Side-chain swaps in a nanobody against a Bifidobacterium DUF5680 protein

The target was a DUF5680 domain-containing protein from an unclassified Bifidobacterium, possibly just one domain of it: MISTSLSSFLVSAKAATYAAEKPVTFEPAFPGSHEFRFAKDNLHYRDIYYGSLHFAGQEIVEDESRAMWSMVYSGGILSNSTNPDNKNRDGNATEIYRFLKLALRKVSSDAPYRGPASFEAGEYRYTNRYIGDISDFSGEETIYAGSLPVYHLHYSGGSLQ

The starting binder was a 125-residue nanobody: QVQLVESGGGSVQAGGSLRLSCAASGTTSSLYTMGWFRQAPGKEREGVAALVRDSGVTYYADSVKGRFTVSLDNAKNTVYLQMNSLKPEDTALYYCAADEDWWLGYLDPVFYGYWGQGTQVTVSA

Here is the predicted structure of the unmutated complex.
Amino acid sequence: MISTSLSSFLVSAKAATYAAEKPVTFEPAFPGSHEFRFAKDNLHYRDIYYGSLHFAGQEIVEDESRAMWSMVYSGGILSNSTNPDNKNRDGNATEIYRFLKLALRKVSSDAPYRGPASFEAGEYRYTNRYIGDISDFSGEETIYAGSLPVYHLHYSGGSLQ
Amino acid sequence: QVQLVESGGGSVQAGGSLRLSCAASGTTSSLYTMGWFRQAPGKEREGVAALVRDSGVTYYADSVKGRFTVSLDNAKNTVYLQMNSLKPEDTALYYCAADEDWWLGYLDPVFYGYWGQGTQVTVSA
């Protein structure tokens, strides 16, 4: 039953996974990958990715056992934004990703792909632009520290046949 | 605050085994991940193995898969690294690390806020 809003389901799935404070992790189906899962009613969500500072992966929604929607993504920390002398937690990468988590928690059913069109906190600014709709879309998100881009990610997806 | 104390390092011949331990103390209930890192002279610190505490899911560097096993004793707040089939290139200072938050990956040292002082592992040919 996809008459339940796919947009609403995606917001719930993201709130329970990478937008959650402490998401449940799952044994990954593929060696070296990371995986999140969420299910509600007949819909099943899976997010599978590789990497961490730069990462790539996909989200898939199944209705019962039939894959019906997906989004692929690739991006991460821009190399000019990392502090090479700071190998511990106090580097710019964790601050950028902490800010990204805050932005992604603002996801709404109007654009349930990533975060809002814009979001600001402290010195960081998040932007998200896309074309199309939930059945066929592409977009990109960027984080700026002041005027400096420090993170970038491309995404695209839509309905599966 | 969390303190991490490693033990179990030493010298061994190639093909041998060692078991490292890392005892965590303090506010350990807040920890989400624990892991092992290593640094050889002149090299960058690299991730070896990591474990997500609640789920038990583990991650390994490709260079140690099948030879090393990370495990956790929740009752003792102790994470272990069983190292089998040791090679000279495994020679390094081994660090225990832990963090309270989730991140995209667990084998990059940037994502850990708590660190031990390290224990030396030396593997001779």

The site on the target took in a loop stretch from Tyr18 to Pro28, strand residues His34, Phe36, Tyr49 and Phe55, a loop bearing Ser52 and Leu53, and a helix face from Ala93 to Lys101. The nanobody's CDR1 and CDR2 lay along the first stretch, while CDR3 reached the strands and helix. Numbering runs sequentially along each chain, without an antibody scheme.

Nothing here was measured: the structures were predicted, and every statement about binding was inferred from them. Each step was made on the running best and compared with it.

Step 1, L104R in CDR3, left predicted affinity about the same. The binder's Leu104 had rested against target Tyr49, Ser52, Phe55 and Tyr97, with a backbone hydrogen bond to Tyr49. Arginine kept all of this except the Tyr97 contact, and brought its charge near the target's Arg114. Its long aliphatic stem may have stood in for leucine.

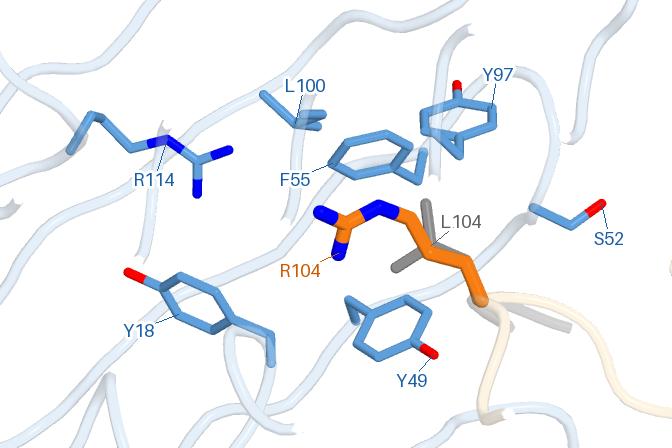
L104R among target residues including Tyr49, Phe55, Tyr97 and Arg114, with the old side chain gray, the new one orange and the target blue. Here and below, any dashes link polar atoms that lie close in one sampled model; some don't hold up in repeat predictions, and the text doesn't count them.

In step 2, Y59S+L104K, computed binding went down sharply. The binder's Tyr59 in CDR2 had leaned on target His34, but the variant could not be placed reliably on the target, so its contacts were unknown. The loss could not be divided between the two swaps.

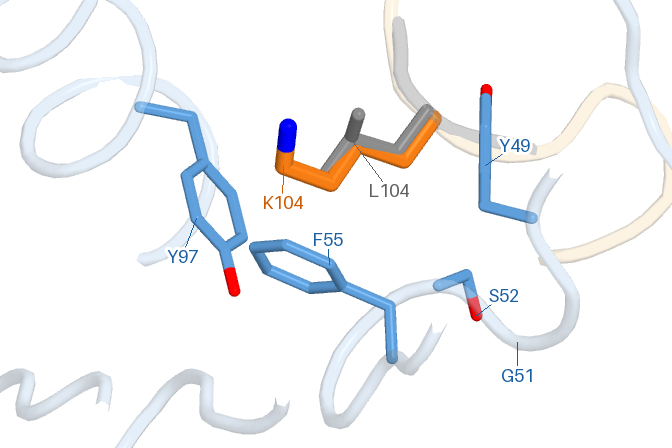
L104K with target Tyr49, Ser52, Phe55 and Tyr97.

Step 3, V52S in CDR2, had a large negative predicted effect. Valine had only grazed the target's Thr25, and serine made no consistent contact. Farther away, the binder's Phe111 lost target Leu53 and Thr94. So slight a direct contact hardly explains the drop, and the valine may have helped support the binding loops.

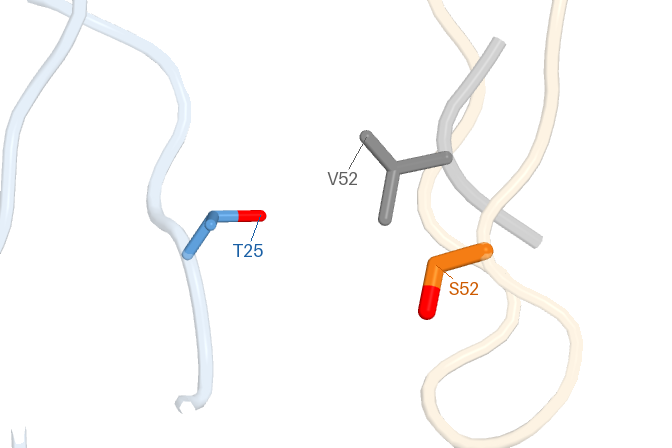
V52S beside target Thr25.

Step 4, Y59N, was expected to reduce affinity greatly. Where the tyrosine ring had lain against target His34, the shorter asparagine merely brushed Ser33 and His34. This suggested that the ring's broad surface mattered, and that losing it could have contributed to the result of step 2.

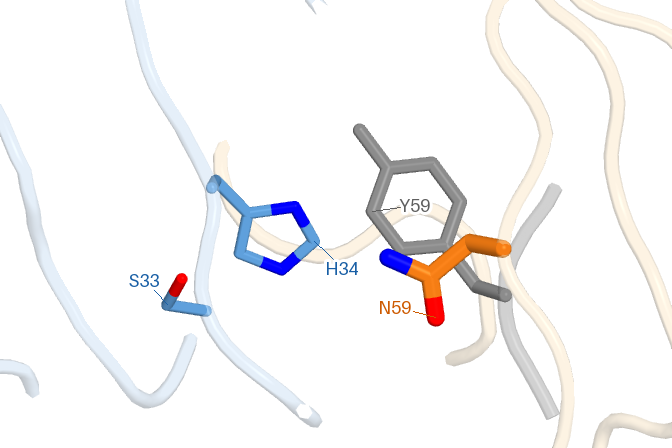
Y59N next to target Ser33 and His34.

With V110A in CDR3, step 5, predicted affinity decreased. Valine had lightly touched the target's Leu53, Ala93 and Thr94. Alanine instead formed backbone-to-backbone hydrogen bonds with target Asn88 and Asp90, which apparently did not make up for the smaller nonpolar side chain.

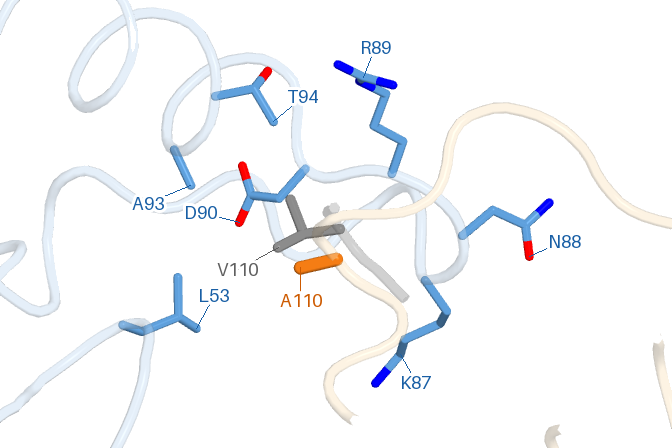
V110A with target Leu53, Asn88, Asp90, Ala93 and Thr94.

Step 6, Y32Q in CDR1, sent computed binding far down. Tyrosine had lain against the target's Lys22 and hydrogen-bonded to the backbone of Pro23. With glutamine, no dependable arrangement of the complex emerged. Glutamine can form hydrogen bonds too, so the ring's reach and flat face were probably what it lacked.

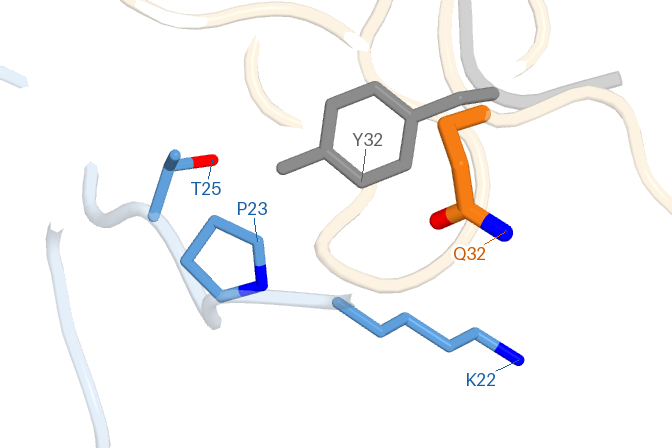
Y32Q near target Lys22, Pro23 and Thr25.

The predicted effect of step 7, D101Q in CDR3, was strongly negative. Aspartate had been at the fringe of the target's Arg98 and Lys101, whereas glutamine contacted target Glu21 and hydrogen-bonded to Lys101. Meanwhile the binder's Trp103 lost its contact with that lysine, and Leu104 no longer packed against target Tyr49. Removing a negative charge near basic residues, and unsettling these neighbours, may have outweighed the new contacts.

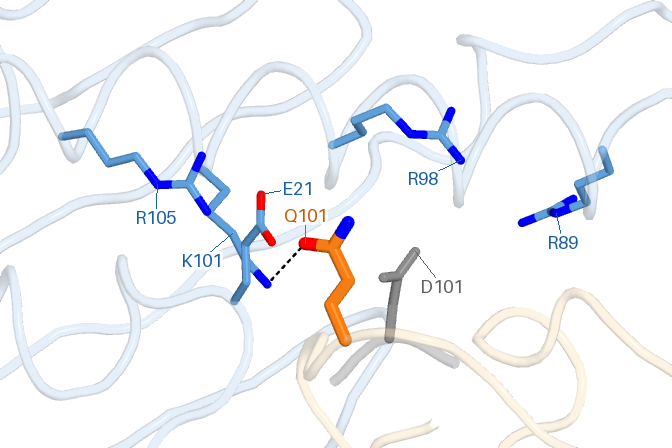
D101Q with target Glu21, Arg98 and Lys101.

Step 8, S30R in CDR1, was predicted to be roughly neutral. Both residues hydrogen-bonded to the target's Lys22 through their own backbone, an interaction that need not depend on the side chain.

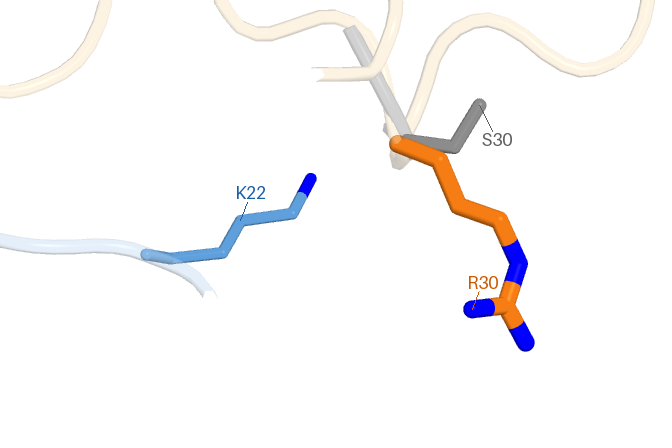
S30R beside target Lys22.

Step 9, V110Y, was expected to reduce affinity. In place of valine's light contacts, tyrosine rested on target Ala93, hydrogen-bonded to the backbone of Gly91 and bonded through its own backbone to Thr94. The binder's adjacent Phe111, however, lost target Ser52. With both a smaller and a larger residue faring worse, valine's size seemed to suit this spot.

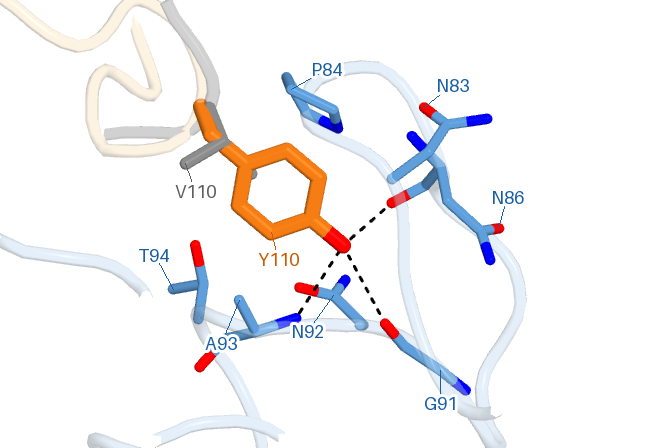
V110Y with target Gly91, Ala93 and Thr94.

In step 10, F111L in CDR3, predicted affinity decreased steeply. Phenylalanine had sat against the target's Ser52, Leu53, Thr94 and Tyr97, and leucine only skimmed the same residues. Being hydrophobic was apparently not enough without the ring's size and shape.

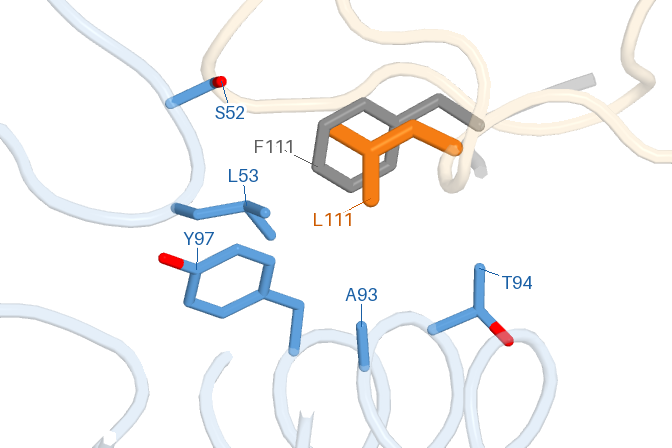
F111L among target Ser52, Leu53, Thr94 and Tyr97.

Step 11, Y32E+V110E, had a large negative predicted effect. It put acids in place of the ring against target Lys22 and the valine near target Leu53, and the model found no convincing binding position. Other swaps at both positions had already been unfavourable, so either could have contributed.

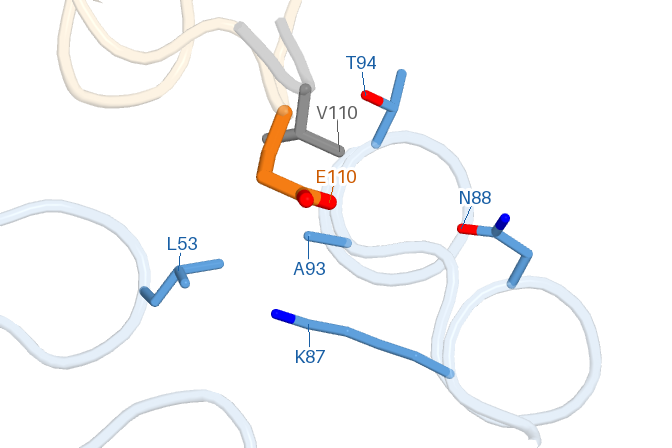
V110E near target Leu53, Ala93 and Thr94.

Computed binding went down a long way in step 12, L104V+G113Y, both in CDR3. Valine reached the same target residues as leucine, and position 113 had no lasting target contact before or after. Yet the binder's Trp103 lost target Lys101, and its Phe111 lost Leu53 and Thr94. CDR3 may have settled differently, though neither swap could be singled out.

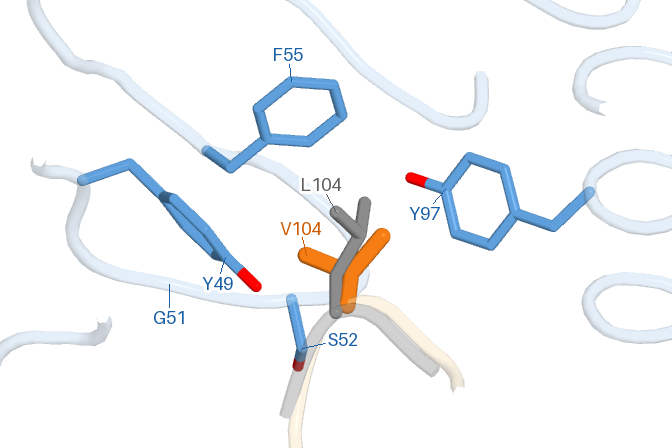
L104V with target Tyr49, Ser52, Phe55 and Tyr97.

For step 13, V57S in CDR2, the predicted effect was negative. Valine had lain against the target's Phe26 and Glu27. Serine traded that for a hydrogen bond to target Thr25, and the binder's Ser30 lost its bond to Lys22. Nonpolar contact seemed worth more here than a polar bond. The starting design was still the running best.

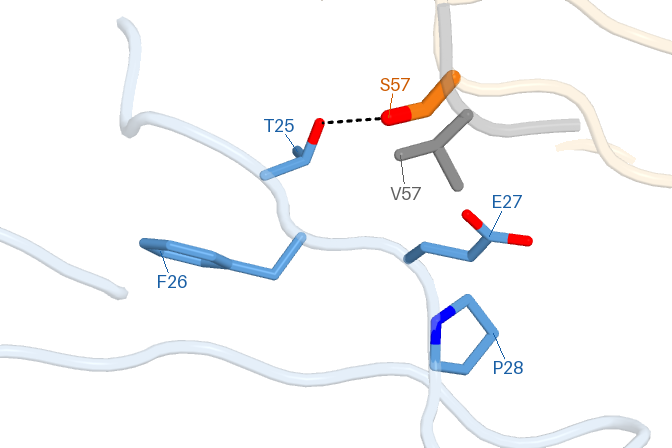
V57S beside target Thr25, Phe26 and Glu27.

With step 14, D54N in CDR2, predicted affinity increased. Aspartate had made no stable contact, but asparagine hydrogen-bonded to the backbone of target Lys22 and Pro23 and rested against Val24. The two side chains are nearly the same size, but an amide can donate hydrogen bonds to backbone carbonyls and a carboxylate cannot, which plausibly explains the gain. Although the binder's Trp102 lost its bond to target Ala20, D54N joined the running best.

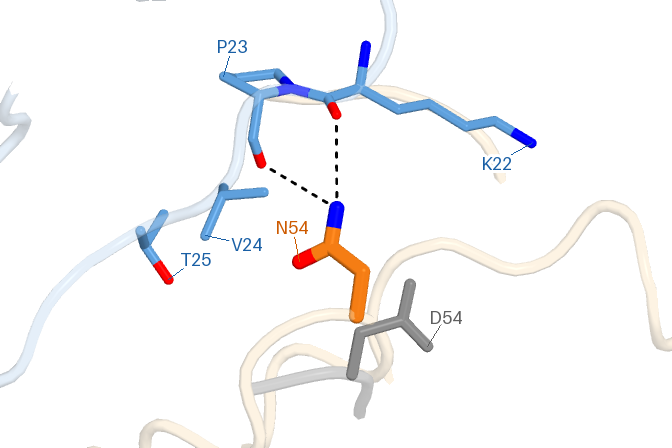
D54N along target Lys22, Pro23, Val24 and Thr25.

Step 15, E100D in CDR3, left computed binding essentially unchanged. The swap shortened the side chain while keeping its charge, and both acids made only marginal contact with the target's Lys22. It was not carried forward from this step.

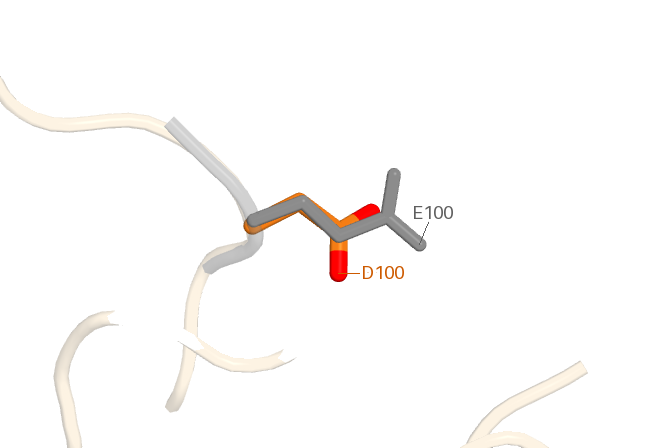
E100D, with no target residue close enough to be drawn.

Step 16, E100D+D108K, was expected to enhance affinity. Position 100 remained at the edge of target Lys22. Also in CDR3, Asp108 had grazed target Ser52 and Leu53, and lysine grazed only Ser52. Since E100D alone had been neutral, the gain probably came from D108K or from the pairing. The contacts did not explain it, though a positive charge might suit the target's nearby Asp90. Both swaps entered the running best.

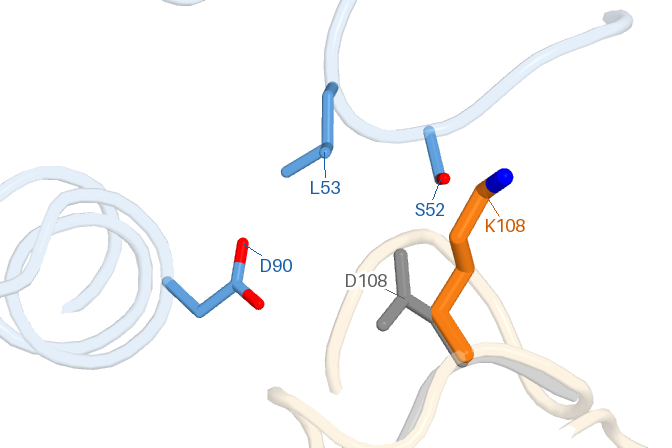
D108K near target Ser52, Leu53 and Asp90.

In step 17, L104W, computed binding went up. Tryptophan kept leucine's backbone bond and all its contacts, and extended to Leu100 and Lys101 on the target's helix. The binder's Trp102 also gained target Tyr49, and its Asp100 formed a backbone hydrogen bond to Lys22. The broad indole probably filled this aromatic-lined pocket more completely than leucine or arginine had, and the swap was kept.

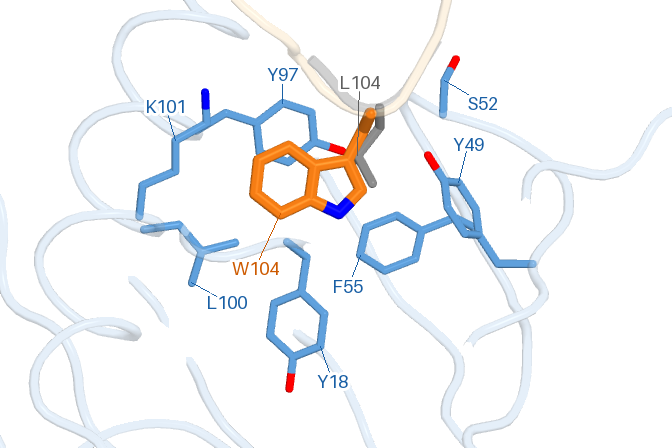
L104W among target Tyr49, Phe55, Tyr97, Leu100 and Lys101.

The best design overall was therefore D54N+E100D+L104W+D108K, with predicted affinity far above that of the start and a confidently modelled interface.

Its sequence was: QVQLVESGGGSVQAGGSLRLSCAASGTTSSLYTMGWFRQAPGKEREGVAALVRNSGVTYYADSVKGRFTVSLDNAKNTVYLQMNSLKPEDTALYYCAADDDWWWGYLKPVFYGYWGQGTQVTVSA

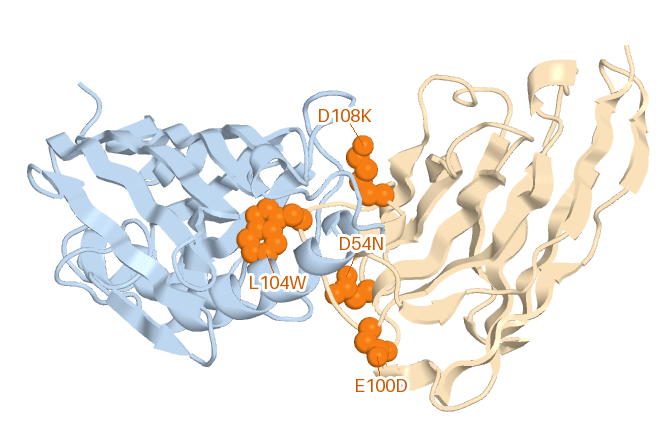
The whole final complex, with the target pale blue, the binder pale orange and the side chains that differ from the start as orange spheres.

Taken together, the predictions favoured an aromatic CDR3 against the target's strands and helix. Binder Trp104 filled the pocket around target Tyr49, Phe55 and Tyr97, while Phe111 covered Ser52, Leu53 and Tyr97. The binder's Trp102 and Trp103 made broad contacts beside them, though neither was varied. Along the target's loop from Lys22 to Glu27, the predictions favoured tyrosine at binder position 32, a hydrogen-bond donor such as asparagine at 54, and valines at 52 and 57. They also favoured binder Tyr59 against target His34, valine at 110, and aspartate at 101, which formed a salt bridge with target Lys22 in the final model despite lying near Glu21. Lysine at 108 was favoured alongside Asp100, while positions 30 and 100 tolerated the single swaps tried.

What the predictions argued against was replacing the rings at 32, 59 or 111 with smaller side chains, making the CDR2 valines polar, resizing position 110 or neutralising 101. A new hydrogen bond alone was a poor guide to predicted affinity, since the gains at 54 and 104 came from adding contact while largely preserving what was already there.